Mutations at the interface of an antibody Fv with rat alpha-1B-glycoprotein

Target, an Ig-like V-type domain of rat alpha-1B-glycoprotein: EPLPPPSAHADPVSWITPGGLPVYIMCRVAMRGVTYLLRKEGVDGTQKPDVQHKGTAGFLIYKPGNYSCSYLTHAGGKPSEPSAIVTIKMSAT

Starting Fv: VH: QVQLVQSGAEVKKPGSSVKVSCKASGGFSAYDFMHWVRQAPGQGLEYLGYITPVYGETNYNEKFKGRVTITADKSTSTAYMELSSLRSEDTAVYYCAREDGYLGEPGIQYWGQGTMVTVSS VL: DVVMTQSPLSLPVTLGQPASISCRSSQSVLLLPFFTLLYWFQQRPGQSPRRLIYKVSNRASGVPDRFSGSGSGTDFTLKISRVEAEDVGVYYCMQDKHDPYTFGQGTKLEIK

The two are predicted to dock like this:
């Protein structure tokens, strides 16, 4: 059975303002014991969550770009399908 | 707009068990939590526990651990809460409540209509 | 258990006037700077609870803008700018940061 993608969204907003409030990407599936991974388009490797609570992981985002998350179960093997793309922009104002 | 339909009222004797059902008309997804909460007459809300219906993972309020069992049946889109060793103080309205994690909004979003369980002395 | 203490427990209000309900948690319910696991529910007489506010200050869909939530740390407030007859009921704060999840005692809002 393929692993469904996690949901993903930006919090509190999807843009970074210099000197402004921190922006997170939140990823979620209703399953305990998963390892969430965040990938940025065009960048090798993955980022680990900064916080995890009840099937939700939060990733602090410092740079604009296109992001998606996936997860691994503790059983190992294939990662989940990736989430929909979350686009983080630099503030227009 | 009703998405959670619970079974009807029950009258039970002390020492028996009750099993309340909660049908989710839109089915279950991999992002759902189904919560159970009760309310004694004239009293506030008390949390019982949750299940993740697709994965079967449960989390119980320790106060009720040992007496409460929460299950789900994906094929019928129905969650169940069973409370055993009933006492008169278990008389309450029992609610199921759904948290849909895919929307990115944490916490309970929808409540069932409630099921009155009366434990007669 | 995290205790959620509401004040007042009974709130008679004149129609059209503002109302304010306090909720204090015995421990922080903060997960991230803007992701605080604090909710408000309304229960009208004879009805199931209804979500009003999630994450301290975010109004649920279909909730009138006369309802607002605020607060930080351990102190939170639900405000109704102009109370209407349909607002009669009991209001509960809730946290789901710490097990077990807990509700405040409820605040009964009545029109006087």
């Amino acid at each position: 059975e393929p692993l469904p993608p996690p949901s993903a969204h930006a919090d509190p907003v999807s843009w970074i303002t210099p000197g402004g409030l921190p922006v997170y990407i939140m990823c979620r599936v209703a399953m305990r014991g998963v390892t969430y991974l965040l990938r940025k388009e065009g960048v090798d490797g993955t980022q680990k969550p900064d916080v995890q609570h009840k099937g939700t992981a939060g990733f602090l985002i410092y740079k604009p770009g296109n992001y998606s998350c996936s997860y691994l179960t503790h059983a190992g093997g294939k990662p989940s399908e990736p989430s929909a793309i979350v686009t983080i922009k630099m503030s227009a104002t | 707009q009703v998405q959670l339909v619970q079974s009807g009222a029950e009258v039970k004797k002390p020492g028996s068990s009750v099993k309340v059902s909660c049908k989710a008309s839109g089915g279950f997804s991999a992002y759902d939590f189904m919560h159970w909460v009760r309310q004694a007459p004239g009293q506030g809300l008390e949390y019982l526990g949750y299940i993740t219906p697709v994965y079967g993972e449960t989390n119980y309020n320790e106060k009720f651990k040992g007496r409460v069992t929460i299950t789900a049946d994906k094929s019928t889109s129905t969650a169940y809460m069973e409370l055993s060793s009933l006492r008169s103080e278990d008389t309450a309205v029992y609610y199921c409540a759904r948290e849909d994690g895919y929307l990115g909004e944490p916490g309970i979003q929808y409540w069932g209509q409630g099921t009155m369980v009366t434990v007669s002395s | 258990d995290v205790v959620m203490t509401q004040s007042p427990l009974s709130l008679p209000v004149t129609l059209g006037q503002p109302a304010s309900i306090s909720c204090r948690s015995s421990q922080s319910v903060l997960l991230l700077p803007f992701f605080t696991l604090l909710y408000w529910f309304q229960q009208r007489p004879g009805q199931s609870p209804r979500r009003l506010i999630y994450k301290v200050s975010n109004r649920a869909s279909g909730v009138p803008d006369r309802f607002s939530g605020s607060g930080s740390g351990t102190d939170f407030t639900l405000k109704i700018s102009r109370v209407e007859a349909e607002d009669v009921g009991v209001y509960y704060c809730m946290q789901d940061k710490h097990d077990p999840y807990t509700f405040g005692q409820g605040t009964k809002l009545e029109i006087k």

Binder residues are marked HC (heavy chain) or LC (light chain), and numbering runs sequentially along each chain. All structures are computed, and each effect on binding is a judgement drawn from the modelled interface, not a measurement.

The site spans strands and their adjoining loops. The target's loops present nonpolar surface at P4 to P6, L21, P22 and V29 to M31, along with basic R32 and K54. Its strands carry Y24, M26, V51 and H53, together with S7, H9, acidic D11 and basic R28. In the starting complex, the HC lies mainly against target P4 to S7, R28 to R32 and K54, while the first LC binding loop, CDR-L1, reaches from target L21 across to H53.

1. The first design combines HC D to G at position 32 with HC Y to I at position 50, and is predicted to lose on binding against the starting baseline. The HC Y50 ring in CDR-H2 lies against target K54, which isoleucine hardly reaches, and the backbone hydrogen bond from HC T58 to target R32 disappears. HC position 32 only grazes target A30 either way. Lost ring packing may be responsible, although glycine could also loosen CDR-H1.

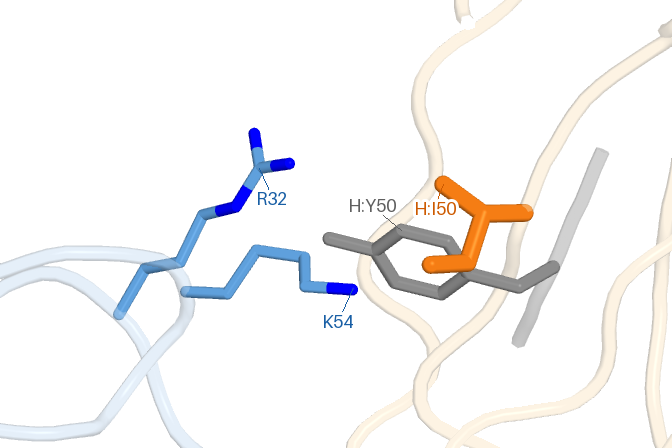
HC Y to I at position 50 near target R32 and K54, with the old side chain gray, the new one orange and target residues blue. Each close-up shows one of several predicted models, with close polar atoms joined by dashes; a bond that most other predictions lack is treated as absent in the text.

2. With HC Y to R at position 102, predicted affinity holds. This CDR-H3 tyrosine rests on target S7, whereas arginine only brushes it. The HC T58 bond to target R32 is lost, and LC Y101 gains contact with target K54. Neither the ring nor that bond appears essential.

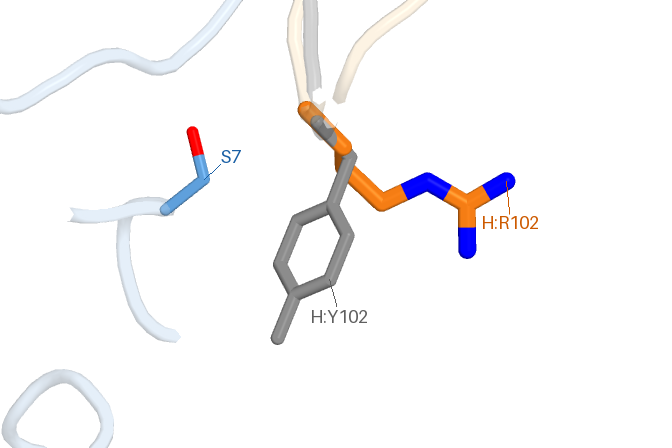
HC Y to R at position 102, beside target S7.

3. If the LC acquires F to G at position 34 and Y to P at position 101, the complex is expected to be about as stable as before. Glycine gives up packing against target P12, L21 and P22, and proline drops a marginal contact with target K54. New contacts, HC F33 with target R28 and LC F35 with target D11, may compensate, or the lost packing may be worth little.

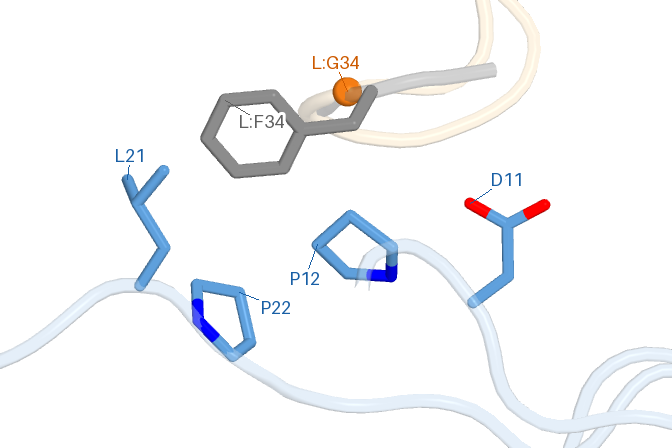
LC F to G at position 34, with target D11, P12, L21 and P22.

4. For HC D to Y at position 32 plus LC K to Q at position 97, computed binding strength is below the baseline. The tyrosine remains at the fringe of target A30, while LC Q97 gains a backbone hydrogen bond with target H53. LC D99 also pairs with target R32, but HC Y31 leaves target V29 and HC Y50 leaves target K54. The added polar contacts may not repay the lost aromatic packing.

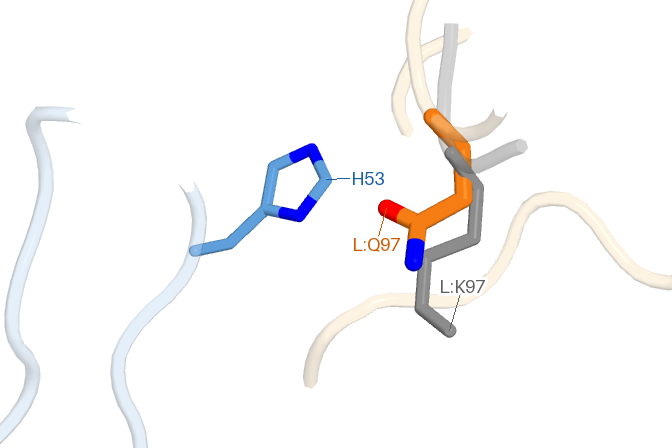
LC K to Q at position 97, beside target H53.

5. Mutating HC Y to R at position 31 lowers predicted affinity. This CDR-H1 tyrosine hydrogen-bonds to the backbone of target P5 and covers target P5, P6 and V29. Arginine merely skims target S7 and A30. A ring probably suits this proline-rich patch better than a flexible, charged chain, and new packing by HC L103 does not make up the difference.

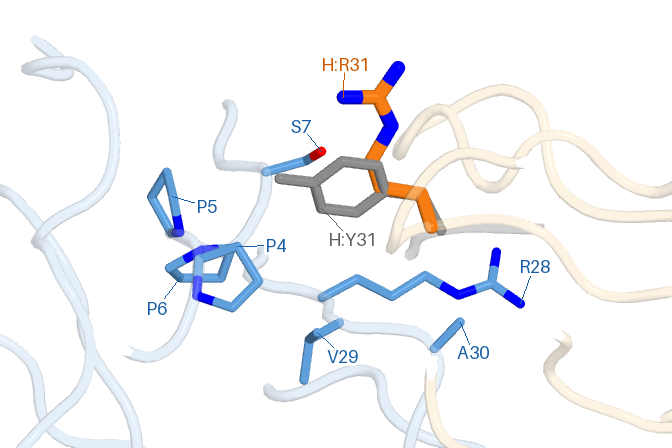
HC Y to R at position 31, with target P4 to S7 and R28 to A30.

6. Against the baseline, LC P to Y at position 33 with LC K to T at position 97 is expected to lose on binding. The proline fits against target P22 and Y24, which tyrosine scarcely engages, and neighbouring LC L32 loses target M26. LC position 97 stays peripheral to target H53. Proline may help shape CDR-L1, but its effect is not isolated.

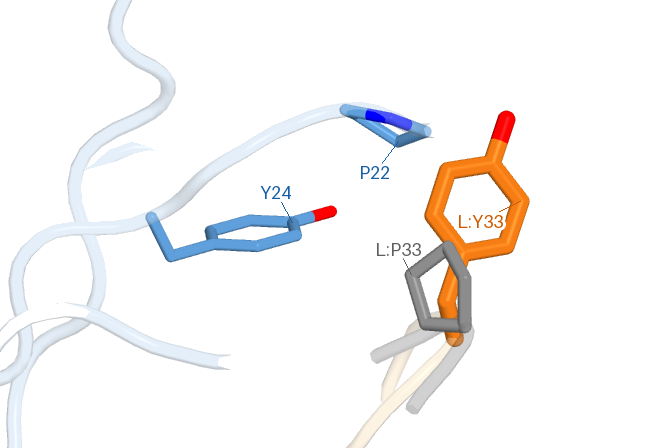
LC P to Y at position 33, with target P22 and Y24.

7. As a result of LC L to H at position 31, modelled affinity decreases. Leucine contacts both target V51 and H53, while histidine retains only the latter. The more polar ring is plausibly a poorer partner for valine. HC Y50 also loses its packing against target K54.

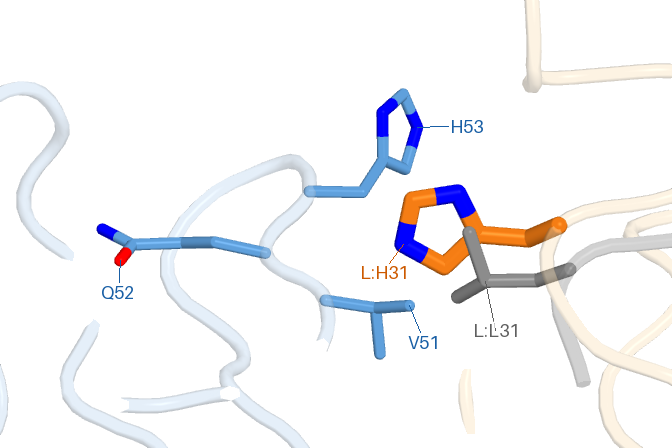
LC L to H at position 31, with target V51, Q52 and H53.

8. With LC F to Y at position 35, the complex is predicted to be more stable. Both rings lie against target M26, so the contacts do not explain the gain, though a hydroxyl may suit the polar surroundings of target D11 and R28. This design becomes the baseline.

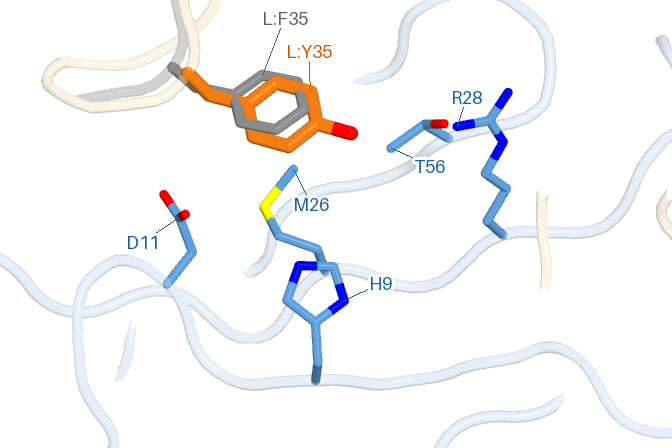
LC F to Y at position 35, with target H9, D11, M26 and R28.

9. For HC N to Y at position 59 plus LC L to V at position 37, predicted binding is weaker than for the baseline. Either residue at HC position 59 only grazes target R32. LC L37 reaches target H53, but the shorter valine has no lasting contact, suggesting that side-chain length matters. Hydrogen bonds to target R32 and K54 are also lost elsewhere.

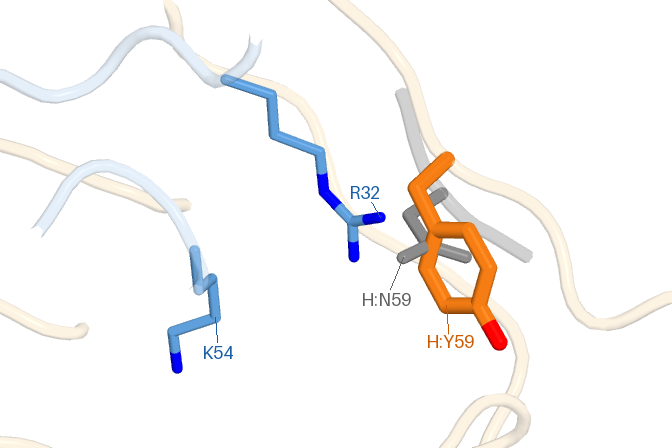
HC N to Y at position 59, with target R32 and K54.

10. Mutating LC Y to N at position 35 lowers computed affinity. Asparagine trades packing against target M26 for a hydrogen bond to target D11, and LC Y101 loses its hydrogen bond to target K54. A small polar group apparently cannot replace a ring against the methionine.

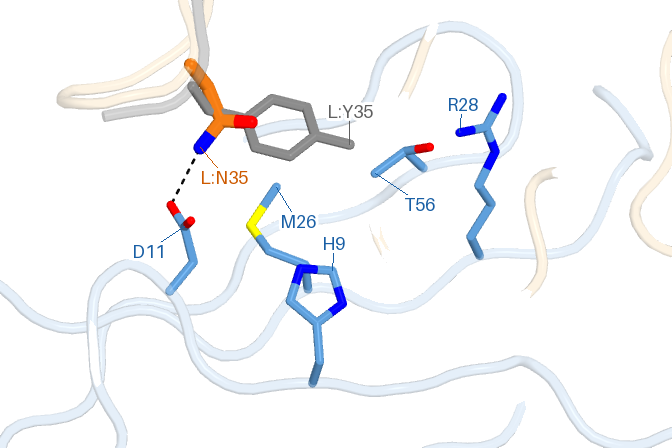
LC Y to N at position 35, with target H9, D11, M26 and R28.

11. Against the baseline, LC Y to M at position 35 is predicted to lose on binding. Methionine keeps the contact with target M26, and several HC contacts appear, although the LC Y101 bond to target K54 is again lost. Hydrophobic contact alone seems insufficient to match a rigid ring bearing a hydroxyl.

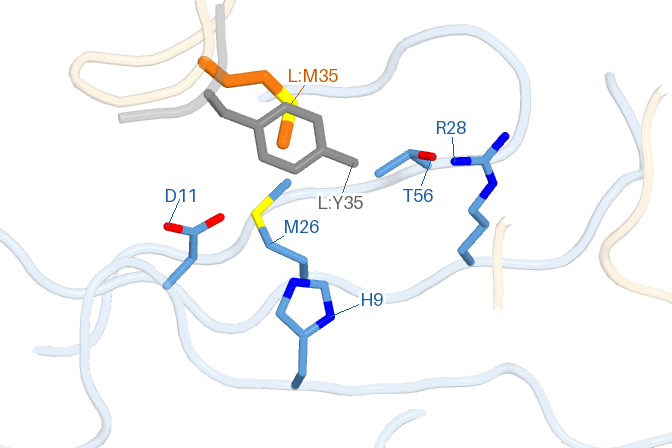
LC Y to M at position 35, with target H9, D11, M26 and R28.

12. As a result of HC Y to F at position 55 and LC L to R at position 32, predicted affinity increases. The less polar HC ring keeps target A30 and M31 and adds target P4 and V29. LC R32 gives up target M26 but forms a salt bridge with target D11 while still lying against target Y24 and V51. Either mutation or both may account for the gain, which comes despite a few lost contacts, including LC P33 with target Y24. Both enter the baseline.

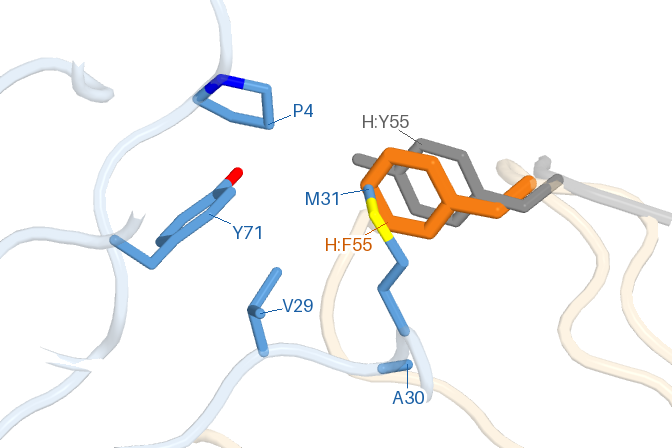
HC Y to F at position 55, with target P4, V29, A30 and M31.

13. If the HC acquires G to D at position 104, the complex is expected to remain about as stable. Aspartate packs against target H9, which glycine only skims, but brings a like charge near target D11. Target R28 gains two hydrogen bonds and loses its salt bridge with HC E99. These effects may roughly cancel, and the mutation is not kept.

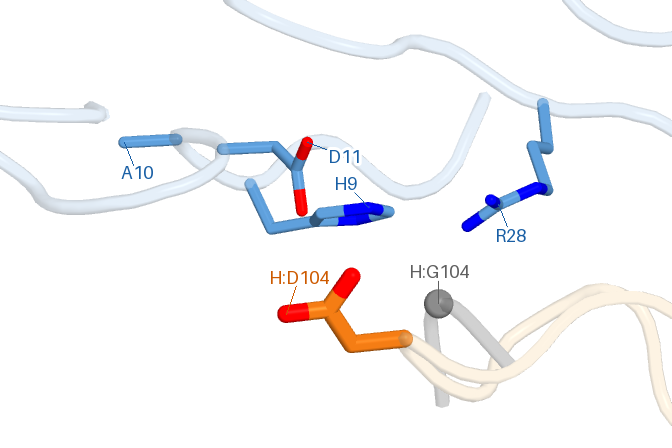
HC G to D at position 104, with target H9, D11 and R28.

14. For LC F to N at position 34, modelled binding strength is level with the baseline. Here the ring packs only against target L21, which asparagine hardly contacts, and LC Y101 gains a hydrogen bond to target K54. As in design 3, the ring seems dispensable.

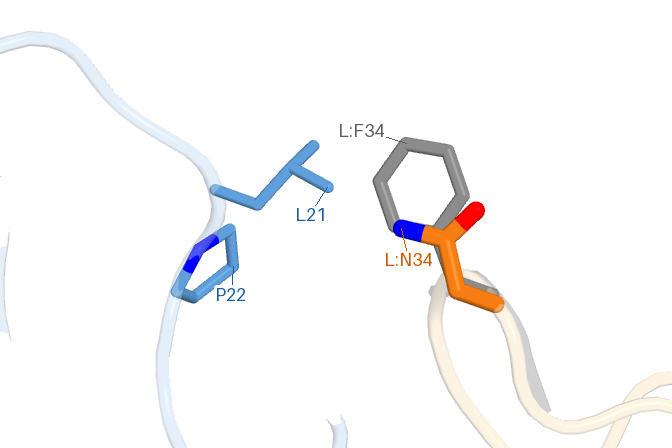
LC F to N at position 34, with target L21 and P22.

15. Mutating HC E to Q at position 57 raises predicted affinity. Both side chains lie along target M31 and R32 and hydrogen-bond to the latter's backbone. The unchanged contacts leave the gain unexplained, though the glutamate makes no salt bridge and a neutral amide may cost less to remove from water. The mutation joins the baseline.

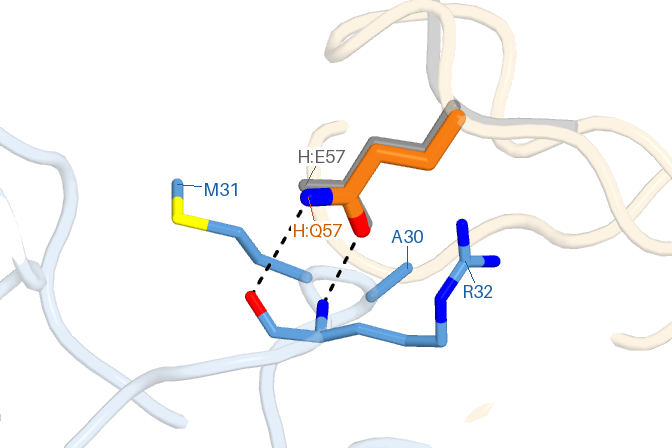
HC E to Q at position 57, with target A30, M31 and R32.

16. Against the baseline, HC Y to E at position 102 with LC K to R at position 97 is expected to lose on binding. Glutamate abandons target S7, LC position 97 remains marginal to target H53, and LC Y35 loses contact with target D11. Since arginine is tolerated at HC position 102, the shorter, acidic side chain may be at fault, but the LC mutation cannot be excluded.

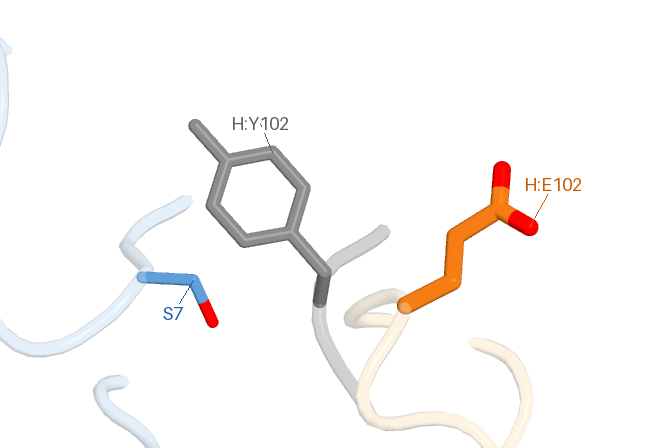
HC Y to E at position 102, beside target S7.

17. With LC F to G at position 34 alone, computed affinity holds. Packing against target L21 gives way to a glancing contact with target D11, from which LC Y35 withdraws. This side chain again appears to contribute little, and the baseline is unchanged.

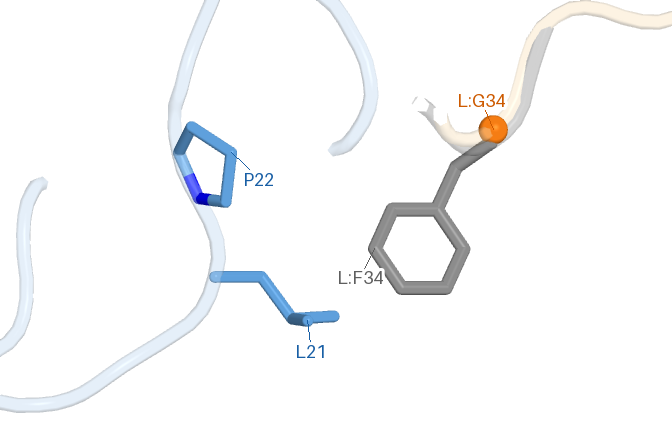
LC F to G at position 34, with target L21 and P22.

The best sequence overall is that of design 15: VH: QVQLVQSGAEVKKPGSSVKVSCKASGGFSAYDFMHWVRQAPGQGLEYLGYITPVFGQTNYNEKFKGRVTITADKSTSTAYMELSSLRSEDTAVYYCAREDGYLGEPGIQYWGQGTMVTVSS VL: DVVMTQSPLSLPVTLGQPASISCRSSQSVLLRPFYTLLYWFQQRPGQSPRRLIYKVSNRASGVPDRFSGSGSGTDFTLKISRVEAEDVGVYYCMQDKHDPYTFGQGTKLEIK

It carries HC Y to F at position 55, HC E to Q at position 57, LC L to R at position 32 and LC F to Y at position 35. It is predicted to bind far better than the starting Fv, and its interface is modelled with confidence.

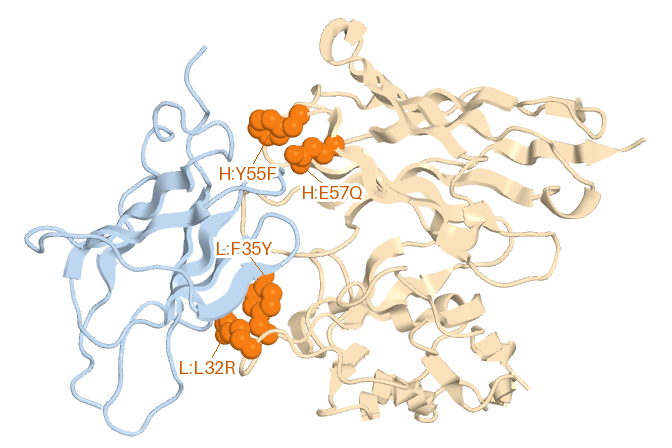
The final complex, with the target pale blue, the binder pale orange and side chains that differ from the start as orange spheres.

On the HC, the predictions favor aromatic rings against the target's nonpolar loops: HC Y31 beside target P5 and P6, and HC F55 over target P4 and V29 to M31. Neutral HC Q57 is preferred to glutamate along target M31 and R32. HC E99 and LC D96 supply countercharges for the basic patch at target R28 and K54, although neither is tested by mutation.

On the LC, they favor L31 against target V51 and H53, a tyrosine at position 35 against target M26, and a long, basic LC R32 reaching target D11, whose benefit is seen only together with HC F55. LC position 34 tolerates small or polar residues.

The predictions disfavor arginine at HC position 31, histidine at LC position 31, and asparagine or methionine at LC position 35. Less certainly, because these mutations come in pairs, they argue against shrinking HC Y50 or LC L37, replacing HC D32, LC P33 or LC K97, and placing an acid at HC position 102.